# Nanobody variants against a TusA family sulfurtransferase

A glutamine sat at the centre of this site, on a strand where it was flanked by an arginine and a glycine. The strand belonged to our target, a TusA family sulfurtransferase from Hyphomicrobiales, and the binder facing it was a nanobody.

Target sequence: MDTIPLDLRGLKCPLPVLRVRKALSMAQAGTLLVVHCTDPMAAIDLPNLARETGNVIERQGDADGAIVFHIRKAA

Starting nanobody: QVQLVETGGGLVQPGGSLRLSCTASGFTFGDYAMNWVRQAPGKGLEWLSGISGSGGFAYYVDSVKGRFTISRDNAKNTLYLQMNSLQPDDTAVYFCARSDDKYMFGPVDLDYWGQGTQVTVSS

This is the structural model for those sequences.
Amino acid sequence: MDTIPLDLRGLKCPLPVLRVRKALSMAQAGTLLVVHCTDPMAAIDLPNLARETGNVIERQGDADGAIVFHIRKAA
Amino acid sequence: QVQLVETGGGLVQPGGSLRLSCTASGFTFGDYAMNWVRQAPGKGLEWLSGISGSGGFAYYVDSVKGRFTISRDNAKNTLYLQMNSLQPDDTAVYFCARSDDKYMFGPVDLDYWGQGTQVTVSS
């Protein structure tokens, strides 16, 4: 299973959602995206995007001033 | 011997409130993110909410956002779930569960679970 880091720190709405949507559309099933973001809107929008696209947020939390999402591309 | 014990469940009328507690022992509580998961009768597990080890970051699924509040008191080794505006669909056994990470929580990799506490919302 591949792990793809996405560093979206500093990007503001709608850029983080657009970047994650593109990465999910291109990822193989079982791929893990490790997303770092700082825009508060991304912390709302990314869980919504995962749900809308049928993908799974396996973990989320904070590290070093960023919000971190582990998003699994569903089969 | 990691142990998690949930308390505070019970019978409540629709629109009512309950506060669940989860008391932890056998590990350094503040080093682990924590979660609430529920199981309604005849249904699968539903992850509801999680909170980082420090308590500084929390997240809720849409079905409980605005009604439920997760919190923790690391000095008392206790995780809480304040549940307001309860409805019959909230009837379930509620579990606290530990993430295997200090900062990250979520529905996967929950390594230790409590026994659960029953919440019943009925007229």

Every structure and binding effect described here was predicted by computation, not measured. Residues are numbered sequentially, without an antibody scheme.

At the start, that glutamine, target Gln60, was surrounded by the nanobody's Phe57 and Tyr59 from CDR2 and Met104 and Phe105 from CDR3. Binder Asp100 and Asp109 formed salt bridges with target Arg59, and the framework's Asp62 formed one with target Arg51. Each step mutated the parent sequence, meaning the best nanobody so far, and was compared with it. Only an improvement replaced the parent.

1. We began with Tyr59 to Trp and Met104 to Tyr, and predicted affinity was far lower. Tyr59 had rested against target Pro47 and Gln60, while Met104 had lain across target Arg59, Gln60, Gly61, Val68 and His70. The variant could not be placed reliably, perhaps because one or both larger side chains did not fit.

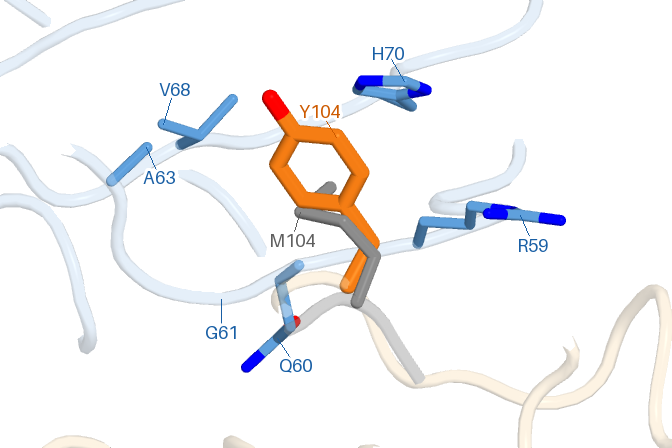
Met104 to Tyr, with the old side chain gray, the new one orange, and target residues including Arg59, Val68 and His70 blue. Throughout, dashed lines are the polar contacts of just the one model drawn; the text goes by what most predictions agree on, which may be fewer bonds.

2. Phe57 to Tyr and Leu110 to Met came next, and predicted affinity was far higher. The ring at 57 kept its contacts with target Gln60, Gly61, Asp62 and Ile67, and the tyrosine added a hydrogen bond to Gln60. Position 110, in CDR3, had no lasting target contact before or after. The new bond was therefore the likelier cause, though neither mutation was tested alone. Both entered the parent sequence.

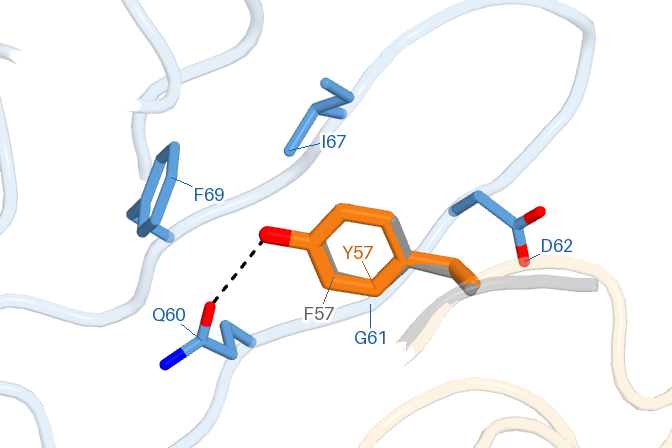
Phe57 to Tyr beside target Gln60, Gly61, Asp62 and Ile67.

3. Gly53 to Ala, in CDR2, with Met104 to Trp was predicted to be severely damaging. Gly53 had made no consistent contact, whereas the flexible methionine had spanned two target strands. No dependable complex emerged, and a rigid indole may have been too bulky for that space.

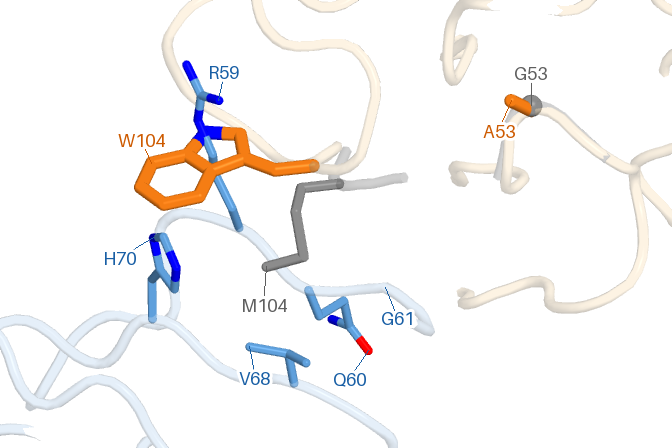
Met104 to Trp and Gly53 to Ala, overlaid on the parent's pose near target Arg59, Val68 and His70.

4. Gly56 to Glu and Asp100 to Glu were predicted to be tolerated, with essentially no change. Glu56, in CDR2, brought a negative charge close to target Asp62, and Glu100 only grazed target Arg59, giving up the salt bridge. Both looked unfavorable, so the contacts did not explain the result. The parent stayed.

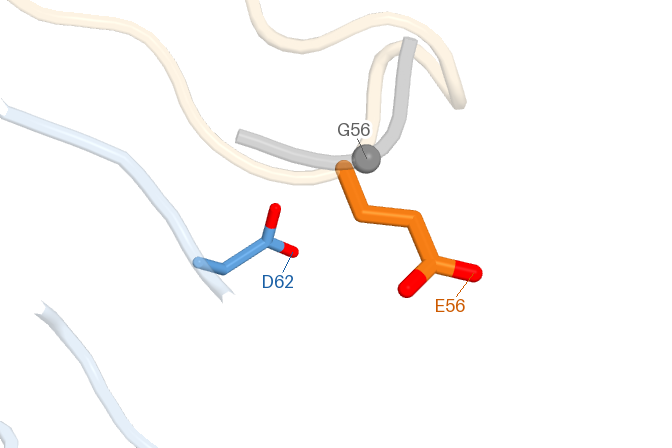
Gly56 to Glu beside target Asp62.

5. With Tyr57 to Phe and Val108 to Leu, predicted affinity decreased sharply. Phenylalanine lacked the hydroxyl for bonding to target Gln60, and leucine lengthened a CDR3 side chain that had leaned on target Glu58. The binding mode became uncertain. Since the starting design had been placed well with Phe57, the leucine may have contributed.

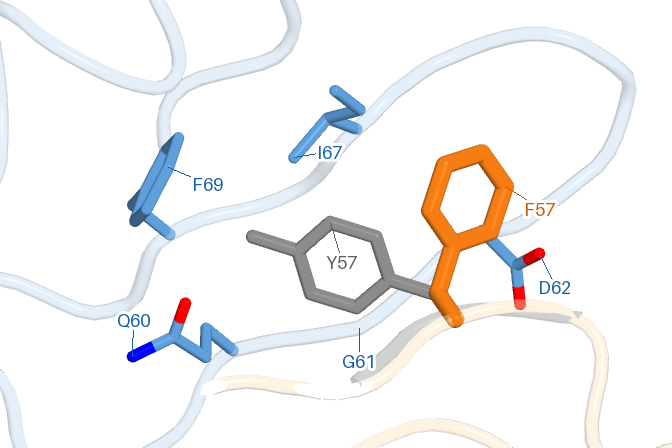
Tyr57 to Phe, overlaid on the parent's pose near target Gln60, Asp62 and Ile67.

6. For Tyr57 to Phe with Met104 to Leu, the predicted effect was negative. Leucine reached the same target residues as methionine, but the hydrogen bond from position 57 to target Gln60 disappeared. New contacts, including Phe57 against target Ala43 and a hydrogen bond from binder Ser52 to target Asp62, apparently did not compensate.

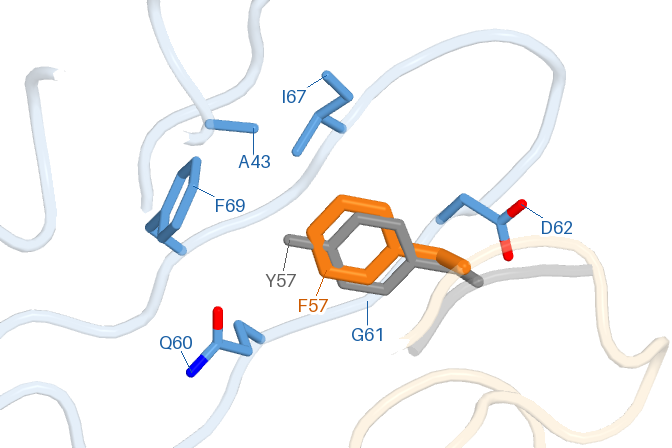
Tyr57 to Phe among target Ala43, Gln60, Asp62 and Ile67.

7. Met104 to Gln and Phe105 to Asn gave much lower predicted affinity. Phe105 had lain against target Gln60 and paired with its backbone. Small polar amides probably could not replace the hydrophobic surface of these two CDR3 residues, although there was no trustworthy complex to inspect.

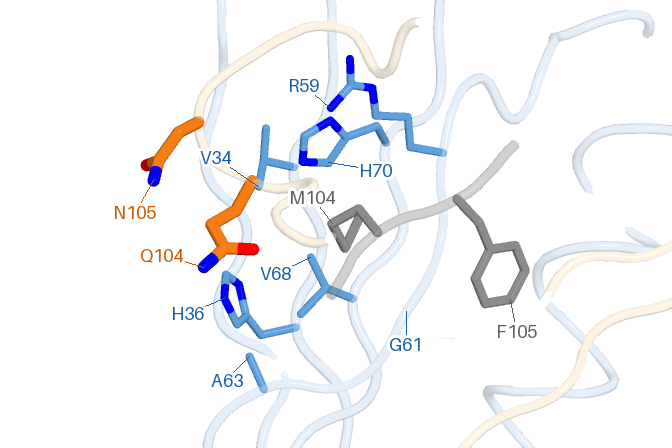
Met104 to Gln and Phe105 to Asn, overlaid on the parent's pose near target Arg59, Gly61, Val68 and His70.

8. When we changed Ser52 to Gly and Tyr57 to Val, predicted affinity decreased greatly. Ser52, in CDR2, had only brushed target Asp62, while Tyr57 had supplied both a broad ring and a hydrogen bond. Valine offered neither, which may explain why the variant found no clear placement.

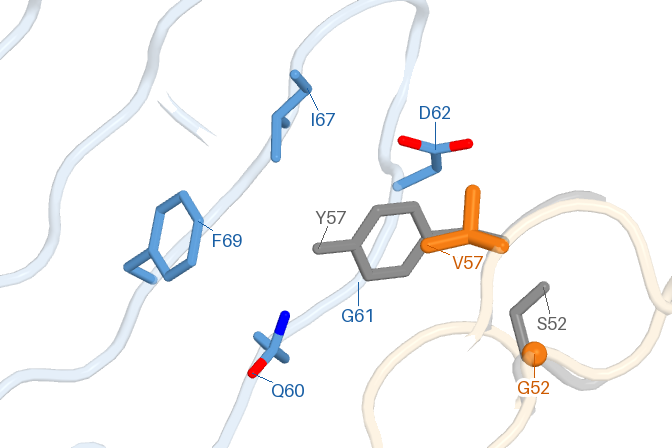
Tyr57 to Val and Ser52 to Gly near target Gln60, Asp62 and Ile67.

9. Ser52 to Lys with Phe105 to Tyr had a strongly negative predicted effect. The modelled complex was too uncertain to read. Lysine might have paired with target Asp62, but its length, or the extra hydroxyl on the ring beside target Gln60, may have crowded the interface.

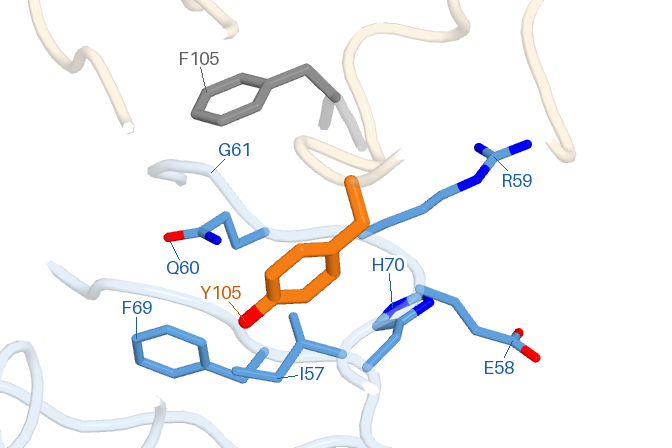
Phe105 to Tyr, overlaid on the parent's pose near target Glu58, Arg59 and Gln60.

10. Tyr57 to Val and Asp100 to Gln were predicted to be highly damaging. One mutation removed the ring covering target Gln60 through Asp62, and the other removed a charge paired with target Arg59. No reliable arrangement remained, and the resemblance to step 8 cast suspicion on the valine.

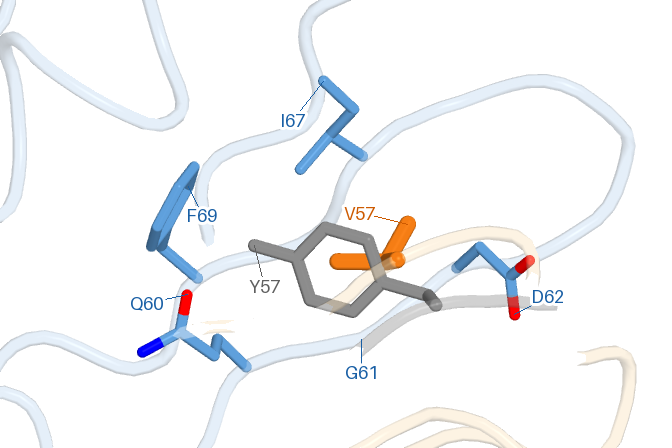
Tyr57 to Val beside target Gln60, Gly61, Asp62 and Ile67.

11. After Asp100 to Ser and Val108 to Ile, predicted affinity was lower. Isoleucine still rested on target Glu58, but serine lost the salt bridge to target Arg59 and held no contact in its place. The missing charge was a plausible cause, since glutamate had been tolerated in step 4, though the larger isoleucine could also have mattered.

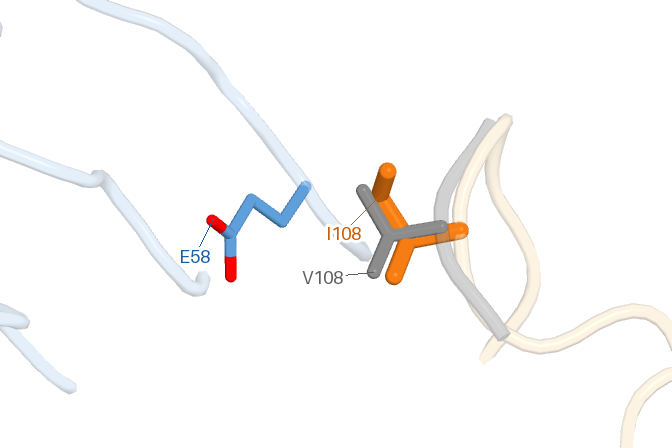
Val108 to Ile beside target Glu58.

12. Tyr103 to Phe and Asp109 to Gly, both in CDR3, were predicted to be advantageous. Either ring at 103 only skimmed target Gln60 through Asp62. Glycine gave up a salt bridge to target Arg59, yet its neighbour Val108 gained backbone hydrogen bonds to target Glu58 and Arg59. Glycine's flexibility may have let the loop settle against the strand. Both mutations joined the parent sequence.

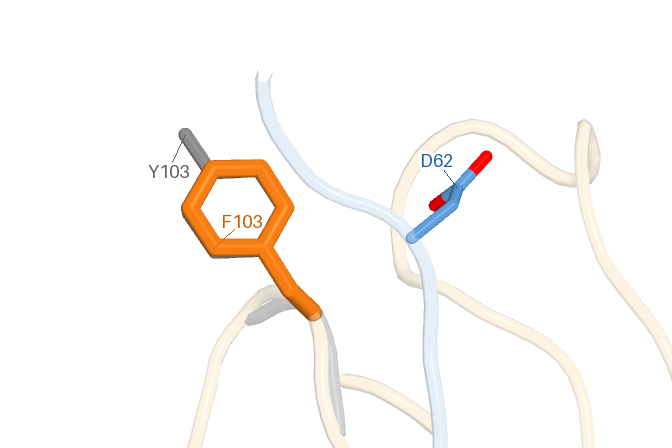
Tyr103 to Phe beside target Asp62.

13. Phe29 to Leu, in CDR1, with Asp100 to Glu left predicted affinity far lower. Phe29 had no regular target contact, Asp100 had bridged to target Arg59, and the variant gave no credible complex. Glu100 had been tolerated in step 4, so perhaps Leu29 disturbed the nanobody's own packing, or Asp100 mattered more once Asp109 was gone.

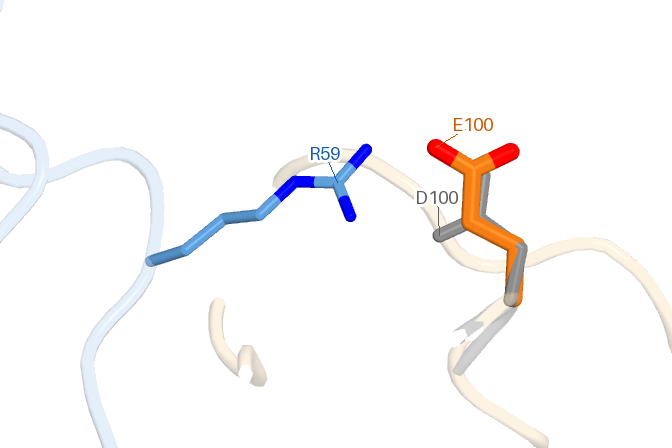
Asp100 to Glu, overlaid on the parent's pose near target Arg59.

14. With Tyr57 to Phe and Gly109 to Asp, predicted affinity decreased steeply. Asp109 regained its salt bridge to target Arg59, but Val108 lost its backbone hydrogen bonds and position 57 lost its bond to target Gln60. Together, those bonds seemed to be worth more than the charge pair.

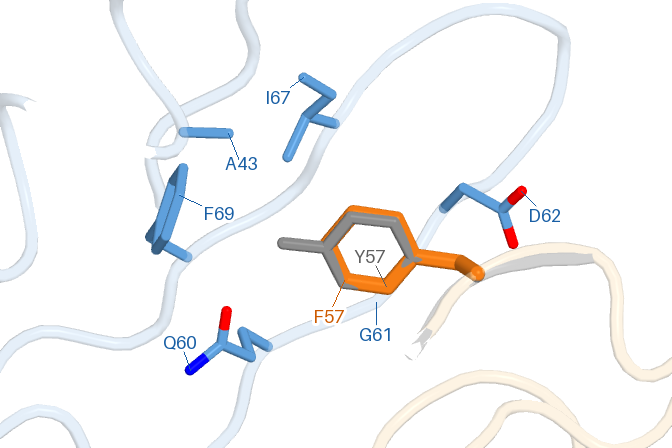
Tyr57 to Phe near target Ala43, Gln60, Asp62 and Ile67.

15. For Tyr57 to Trp and Phe105 to Leu, the predicted effect was large and negative. Both original rings had pressed against target Gln60. Enlarging one and replacing the other with a branched chain may have spoiled that fit, but the new geometry remained unresolved.

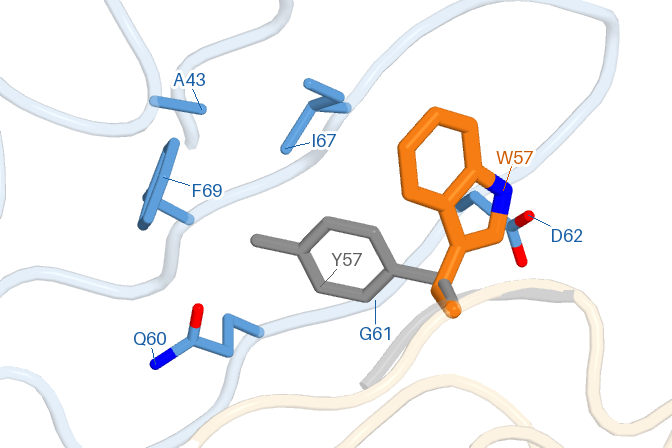
Tyr57 to Trp, overlaid on the parent's pose near target Ala43, Gln60 and Ile67.

16. Gly56 to His and Val108 to Asp were predicted to be very damaging. Histidine, like glycine, hardly met target Asp62. Asp108 kept the backbone bonds and even added a salt bridge to target Arg59, but it sat close to target Glu58. Repulsion there, in place of a hydrophobic contact, may have outweighed the gain.

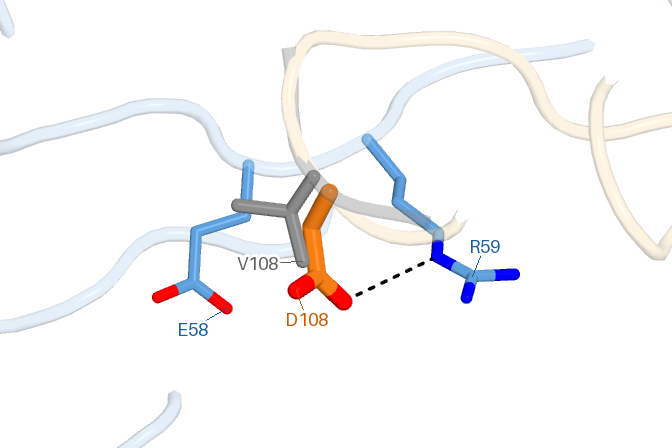
Val108 to Asp beside target Glu58 and Arg59.

17. Tyr57 to Phe with Gly106 to Ser made predicted affinity much lower. Gly106, in CDR3, had lightly touched target Glu58 and Arg59. With no convincing complex, we could only infer that a side chain there strained the loop, adding to the loss of the tyrosine hydroxyl.

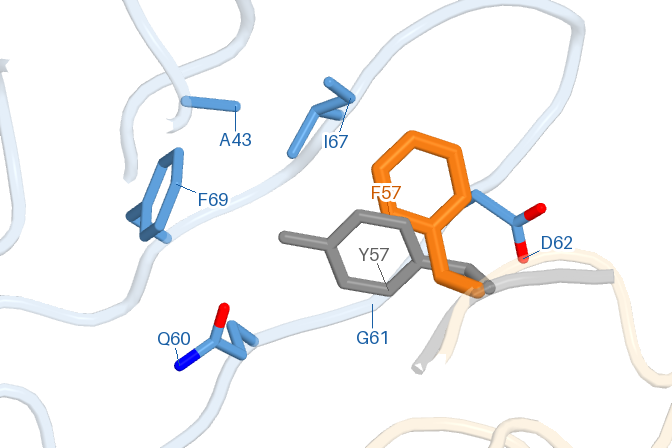
Tyr57 to Phe, overlaid on the parent's pose near target Gln60, Gly61 and Ile67.

18. On changing Ser52 to Val and Tyr59 to Lys, predicted affinity decreased greatly. Valine made only glancing contact with target Gly61 and Asp62, while lysine kept target Gln60 but lost Pro47. Aromatic rings stack well on proline, and that loss may have outweighed new contacts from binder Phe103 to target Asp62 and Ala63.

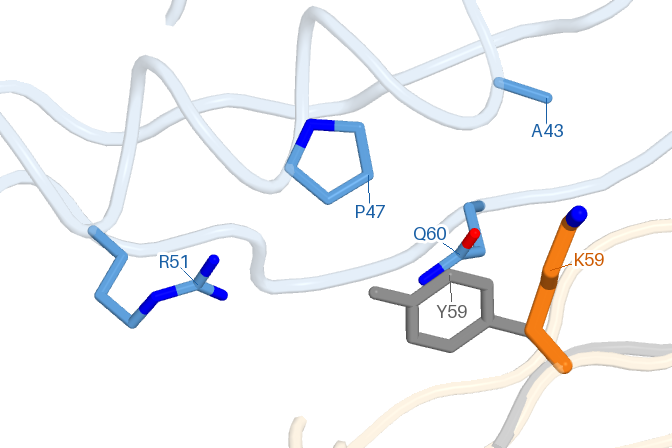
Tyr59 to Lys among target Ala43, Pro47, Arg51 and Gln60.

The best design overall came from step 12. It carried Phe57 to Tyr, Tyr103 to Phe, Asp109 to Gly and Leu110 to Met, with a confidently modelled interface and far higher predicted affinity than the start.

Final nanobody: QVQLVETGGGLVQPGGSLRLSCTASGFTFGDYAMNWVRQAPGKGLEWLSGISGSGGYAYYVDSVKGRFTISRDNAKNTLYLQMNSLQPDDTAVYFCARSDDKFMFGPVGMDYWGQGTQVTVSS

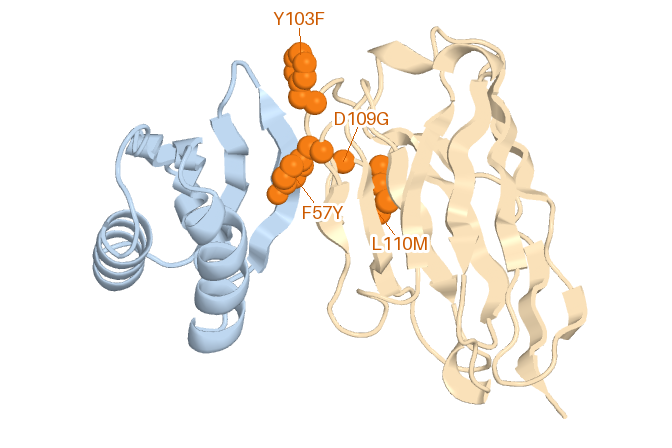
The whole final complex, with the target pale blue, the binder pale orange, and side chains that differ from the start as orange spheres.

So what did this target want from a binder? Mutations always came in pairs, so each preference is an inference. The predictions favored enclosing target Gln60 with binder Tyr57 for its ring and hydrogen bond, Tyr59 for its reach to target Pro47, a flexible hydrophobic Met104, and Phe105. They favored backbone pairing with the target strand through Phe105 and a small, uncharged Val108, with glycines at 106 and 109. The best design also kept binder Asp100 and Asp62 opposite target Arg59 and Arg51, respectively.

The predictions disfavored replacing any of those three rings, putting aromatic or polar side chains at 104, placing an acid at 108 beside target Glu58, and gaining a salt bridge at the expense of backbone hydrogen bonds.